Scientist: The target is a DUF4168 domain-containing protein from Hymenobacteraceae: MMNTLLKNLLICAGLLLTLAAQGQDLKNNPRLQERLLQVKLREIQKTLMLSDDKMKALTPIYKRYDNEITTIHKNRQVKGQGTNINNLTSEEADKLVVQQLDNAVKMSTVRKNYYSEFKTVLTPQQVMAMFRAEAQIRRRVMMEMRRRLENRTK

The starting binder is an 87-residue minibinder: SVDEIVDIFFDELEYFKKLAKKGPKSALEKREDYFDFVKNFNKPYDDDDDDDDEDLKELAKLLLKQFKKNLNPKDTKEIKKEFFGID

Where do they meet?

Colleague: Mostly along target helices. Binder helix 1 lies against target L36, V39, V141, M145 and R148, and helix 3 against M142, R146 and L149. Helix 2 and the following loop reach toward target H73. All structures and binding outcomes here are computed, not measured. Each design is compared with the reference, the best so far.

Scientist: Take K30->R with L62->F. Binder K30 grazes target D25, while L62 rests on R146, L149 and E150. Is affinity likely to rise or fall?

Colleague: It is predicted to fall sharply. R30 still only grazes D25. F62 keeps just L149, and binder L59, L63 and Q66 lose contacts too, so the ring may crowd helix 3.

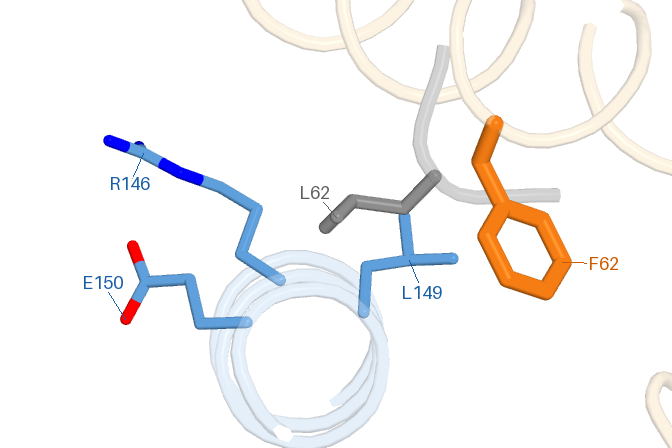
L62->F beside target R146, L149 and E150, with the old side chain gray, the new one orange and target residues blue. Each close-up shows one of several predicted models, with close polar atoms joined by dashes; the text goes by what most predictions agree on, which may be fewer bonds.

Scientist: Imagine I5->Y with F83->W. I5 touches target L36, V39 and V141; F83 has no steady partner. How would affinity compare?

Colleague: Predicted affinity is lower. Y5 adds target K40 and I137, and W83 reaches V78 and K79, but the binder shifts. Extra bulk may displace an existing fit.

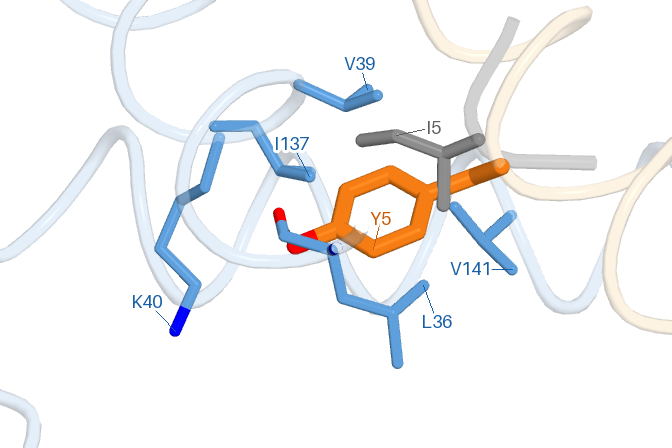
I5->Y among target L36, V39, K40, I137 and V141.

Scientist: Would V6->A, L62->A and F83->L change binding? V6 nestles among target V141, E144, M145 and R148, L62 lies by L149, and F83 is free of the target.

Colleague: Yes, binding is expected to be far weaker, and no reliable placement emerges. Trimming two interface side chains plausibly removes hydrophobic packing, though neither is tested alone.

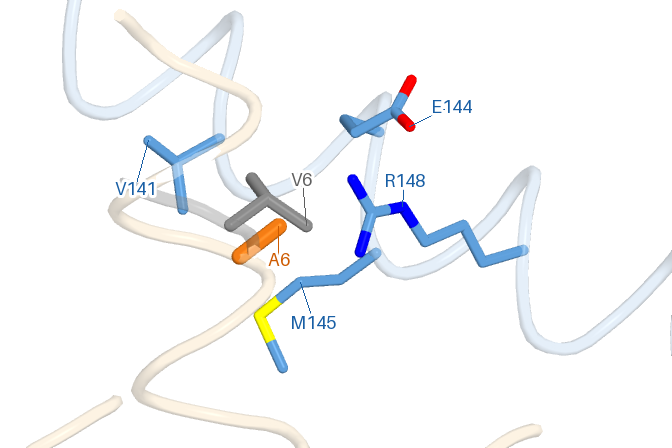
V6->A with target V141, E144, M145 and R148.

Scientist: With E4->M, V6->Q and K43->W, would binding stay the same? E4 pairs with target R42, V6 sits by V141 and M145, and K43 lies against H73 and R76.

Colleague: No, it is predicted to decrease greatly, again without a trustworthy pose. A lost salt bridge, a polar group in a greasy spot or the bulky tryptophan could each contribute.

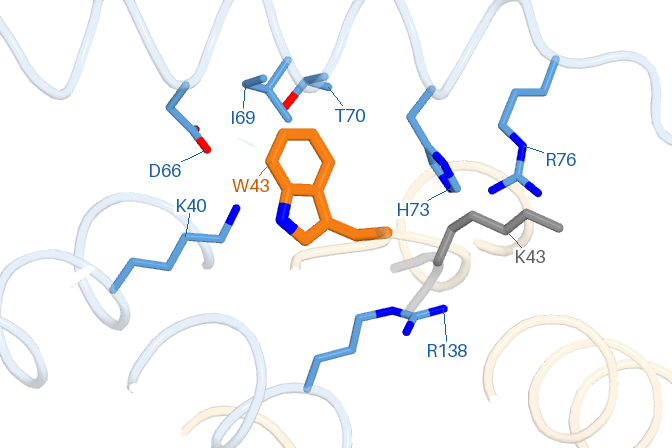
K43->W near target I69, H73 and R76.

Scientist: Consider N40->I, Y45->P and K57->D. Binder N40 touches target H73. Y45 hydrogen-bonds to target K40 and meets I69, H73, R111 and E134. K57 has no lasting contact. Gain or loss?

Colleague: A predicted loss. The pose moves, I40 lies on target T70, H73 and K74, P45 retains only I69, and D57 stays unengaged. The contacts don't identify a culprit.

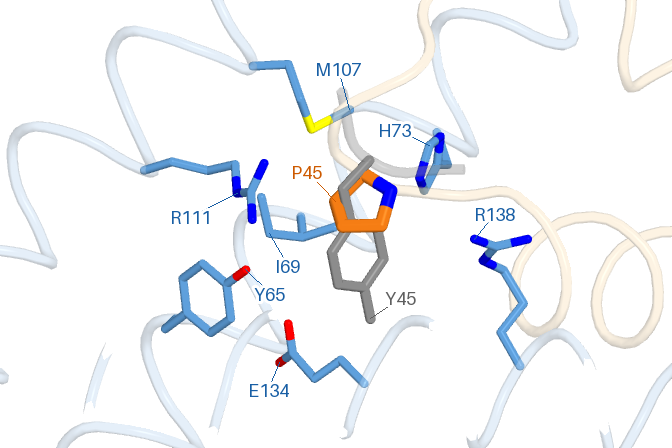
Y45->P near target I69, H73, R111 and E134.

Scientist: How would N42->L with Y45->D compare? Binder N42 touches target M142, and Y45 has that spread of partners around H73.

Colleague: Modelled affinity is roughly unchanged. L42 covers target R138, V141 and M142. D45 hydrogen-bonds to H73 and pairs with R111, but approaches the like-charged E134. Gains and costs may cancel.

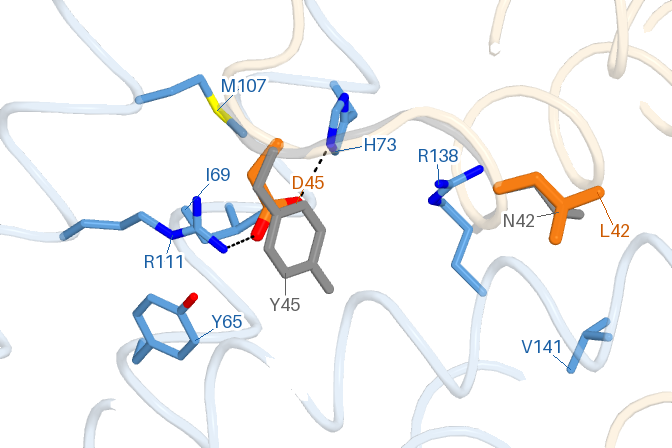
Y45->D and N42->L with target H73, R111, R138 and V141.

Scientist: Would D3->L with F10->M bind differently? D3 pairs with target R148 but sits near E144; F10 spans M145, R148, L149 and R152.

Colleague: Essentially no differently, by prediction. L3 rests on E144, giving up both attraction and repulsion. M10 keeps R148 and L149, perhaps enough for a long hydrophobic side chain to stand in here.

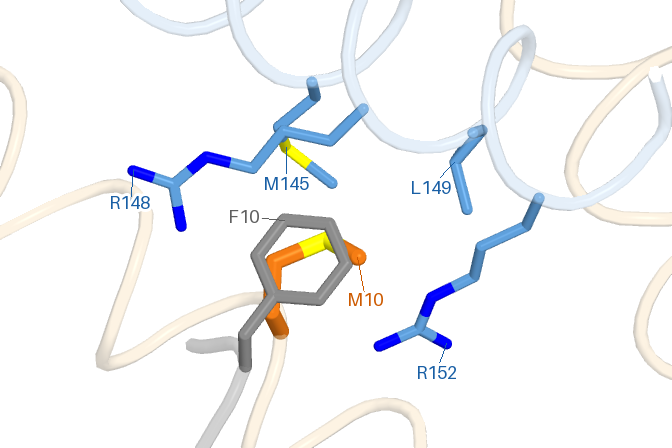
F10->M beside target M145, R148, L149 and R152.

Scientist: Would binding hold steady under Y45->P with K61->R? Y45 still reaches target K40, H73 and their neighbours, and K61 has no regular partner.

Colleague: No, it is predicted to increase, and this becomes the reference. P45 now settles on target M107 and R111, while R61 stays unengaged. Binder V38 gains M145 and K43 gains R138. Proline may restrain the loop usefully, but its earlier showing suggests that its companions matter.

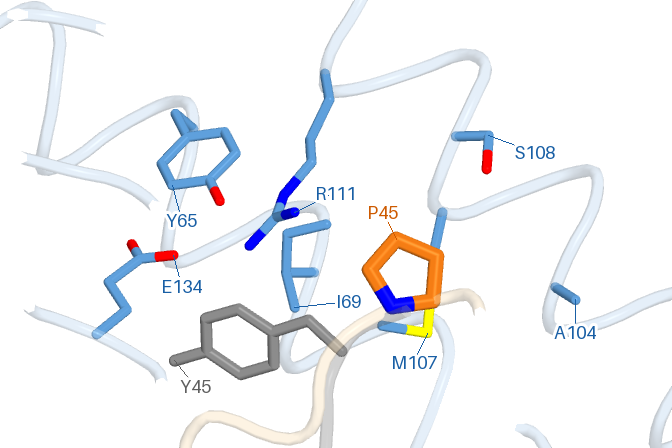
Y45->P beside target M107 and R111.

Scientist: Assess F9->L, K43->E and F83->G. In this reference, F9 contacts target L36, V141 and M145, K43 meets R138, and F83 skims Q81.

Colleague: A large loss of affinity is likely. L9 holds only M145, G83 touches nothing steadily, and the binder moves, although E43 pairs with target R76. Leucine may be too short to bridge the two target helices.

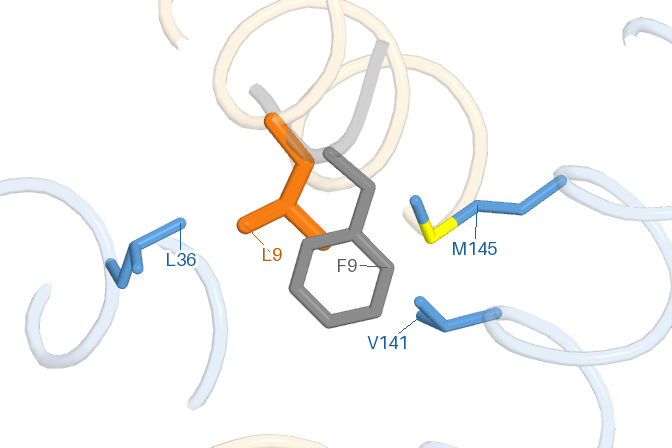
F9->L with target L36, V141 and M145.

Scientist: How about E12->Y with D52->E? E12 leans on target L32; D52 has no persistent contact.

Colleague: Computed affinity is lower. Y12 adds target L26 and E52 remains free, but the pose shifts and binder V38, K39 and F41 lose contacts. Accommodating the ring may cost more than it brings.

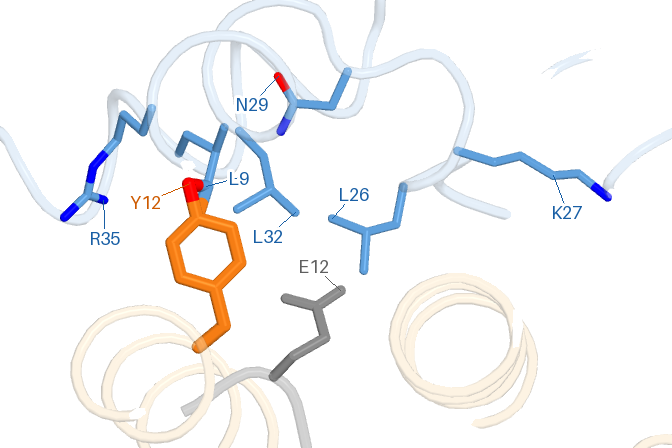
E12->Y near target L26 and L32.

Scientist: Would N42->L with D50->Y alter binding? Binder N42 now hydrogen-bonds to target K40 and the E134 backbone, and D50 pairs with R138.

Colleague: Yes, it is predicted to bind more strongly, and both substitutions carry forward. L42 lies across target R138, V141 and M142, Y50 only brushes M142, and binder K43 engages H73. Leucine seems suited to that hydrophobic patch, though the earlier design containing it only broke even.

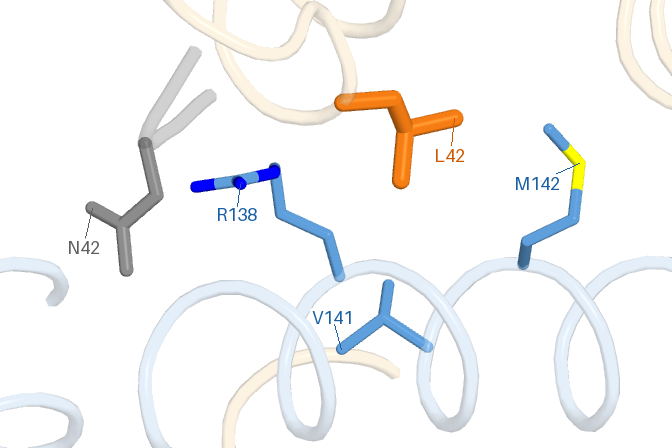
N42->L with target R138, V141 and M142, the old binder overlaid on the new pose.

Scientist: Would P44->Y with E82->R leave binding the same? P44 lightly touches target H73 and R138, and E82 grazes K79.

Colleague: No, a decrease is predicted. Y44 hydrogen-bonds to target D66 and meets I69, E134 and R138, while R82 skims Q81 and G82. Binder L59 and K65 lose contacts. Perhaps proline's value lies in shaping the loop.

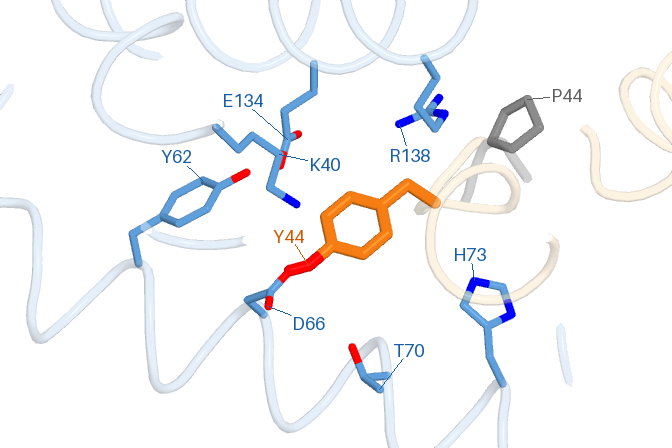
P44->Y near target D66, E134 and R138.

Scientist: Is F10->V with P44->W likely to gain or lose? F10 covers the stretch from target M145 to R152, and P44 makes only those glancing contacts.

Colleague: It is expected to lose affinity. V10 scarcely reaches R148 and R152, suggesting valine is too short. W44 finds target I69 and H73, but binder P45 loses R111, which again may reflect loop shape.

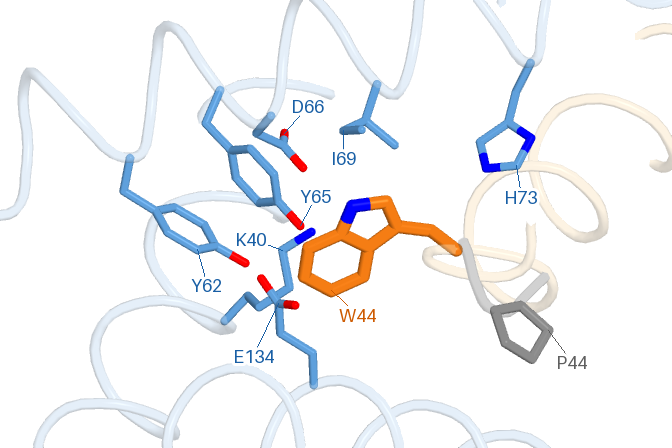
P44->W near target I69 and H73.

Scientist: Picture K30->E, K43->A and E58->D. K30 skims target D25. K43 holds H73, partly by a backbone hydrogen bond, near the positive R76. E58 rests on R146 near the negative E150. How does affinity compare?

Colleague: It comes out lower in the prediction. E30 grazes target K27, A43 keeps H73, and D58 forms a salt bridge with R146. The charges look better matched, so the contacts leave this unexplained.

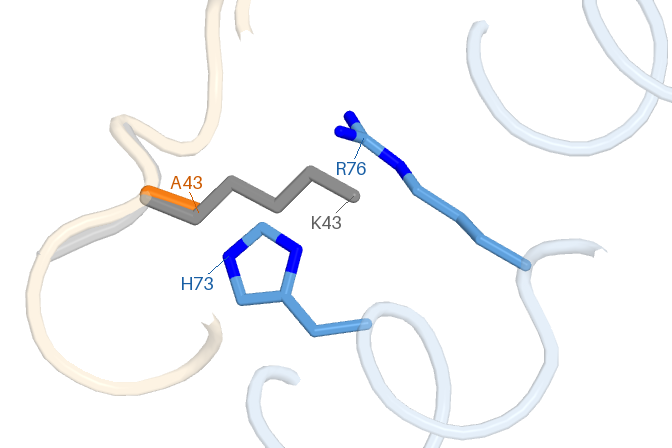
K43->A beside target H73 and R76.

Scientist: Would N40->I, D52->E and Q66->E make a difference? Binder N40 now hydrogen-bonds to target Q77, D52 is unengaged, and Q66 touches L149.

Colleague: Yes, predicted binding is stronger, making this the reference. I40 lies against target K27, K74 and Q77, and E52 stays free. E66 keeps L149 and pairs with R152, while binder K69 bonds to that arginine's backbone. This may secure helix 3. Both I40 and E52 also appear in losing designs, but E66 isn't isolated either.

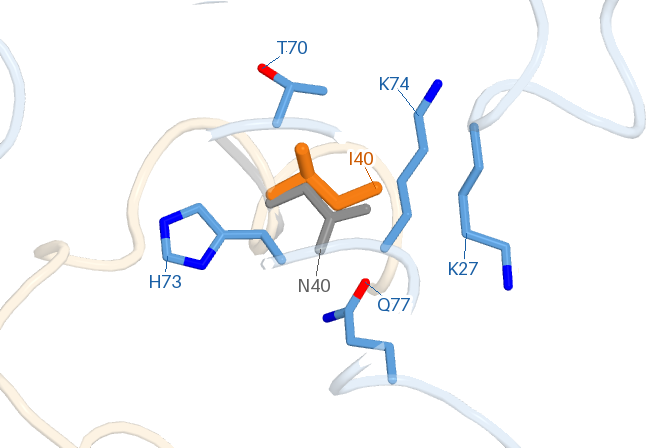
N40->I with target K27, K74 and Q77.

Scientist: Would binding stay level with F10->M, K43->A and D55->M? F10 spans target M145 to R152, K43 holds H73, and D55 touches M142 and M143 while pairing with R146.

Colleague: No, it is modelled to decrease. M10 loses M145, A43 keeps H73, and M55 adds target R139 but forfeits the salt bridge. Since M10 is tolerated in an earlier design, that lost pairing or the shortened lysine may matter more.

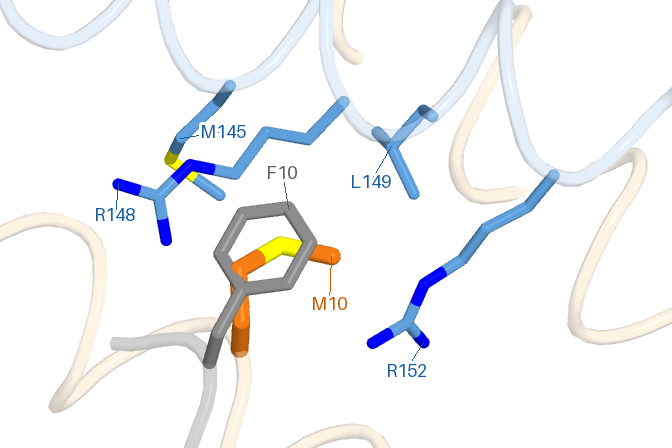
F10->M with target M145, R148, L149 and R152.

Scientist: What is the likely effect of E14->K, F16->W and L62->F? E14 pairs with target R152, F16 rests on G23, Q24 and L26, and L62 on R146, L149 and E150.

Colleague: A steep predicted loss. The binder shifts, K14 and W16 find no steady partners, and F62 touches only R146. Lysine probably repels R152, and the larger side chains may not fit.

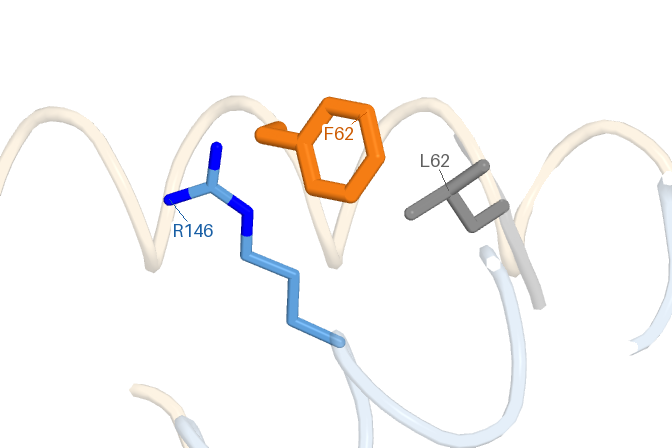
L62->F beside target R146, the old binder overlaid on the new pose.

Scientist: How would E12->Y with L62->A compare? E12 touches target L32, and L62 has the same partners around L149.

Colleague: Predicted affinity is much lower. Y12 merely brushes target L26 and N29, A62 keeps only L149, and the pose moves, pulling binder F9 off L36 and V141. Position 62 seems to need leucine's size, although every change there has company.

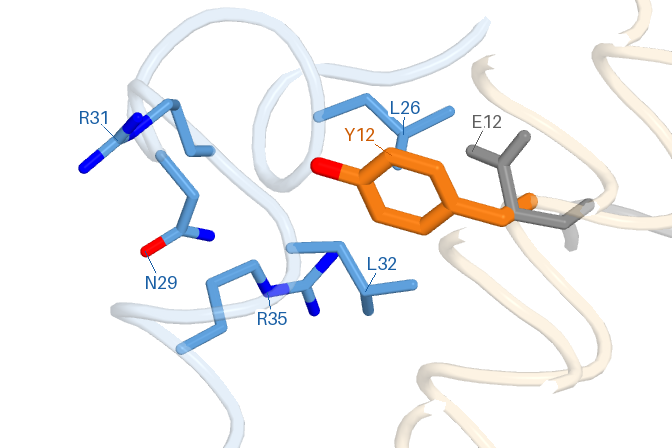
E12->Y near target L26, N29 and L32.

Scientist: Which design is best overall?

Colleague: The one carrying N40->I, N42->L, Y45->P, D50->Y, D52->E, K61->R and Q66->E. It is predicted to bind far better than the start, with a confidently modelled interface.

Its sequence is: SVDEIVDIFFDELEYFKKLAKKGPKSALEKREDYFDFVKIFLKPPDDDDYDEDEDLKELARLLLKEFKKNLNPKDTKEIKKEFFGID

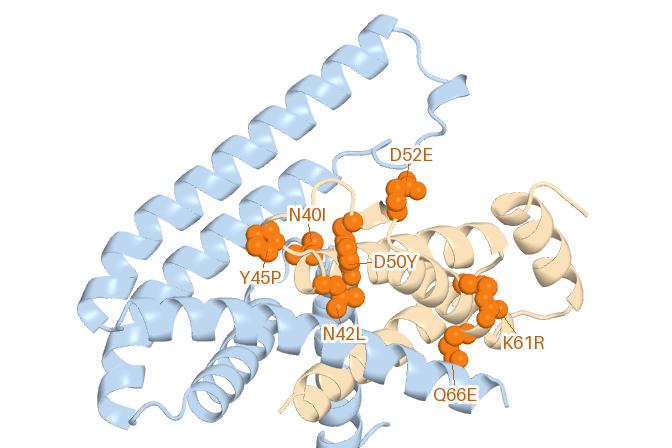
The whole final complex, with the target pale blue, the binder pale orange and side chains that differ from the start as orange spheres.

Scientist: So what does this target want from a binder?

Colleague: The predictions favor closely fitted hydrophobic side chains, though grouped substitutions leave individual roles uncertain. Binder I5, V6 and F9 cover the patch around target V141, with F9 bridging L36 and M145. Position 10 suits a long hydrophobic side chain, and leucines at 42 and 62 fit beside target M142 and L149 respectively. Acidic residues meet the surrounding target arginines: binder E4 with R42, D7 with R148, D55 with R146, and E14 and E66 with R152. In the loop, the favored design has proline at 44 and 45, with K43 against target H73.

The predictions argue against shrinking V6, F9 or L62, adding aromatic bulk at 5, 12, 44 or 62, and facing target R152 with a positive charge. New contacts that come with a displaced binder are consistently a poor trade here.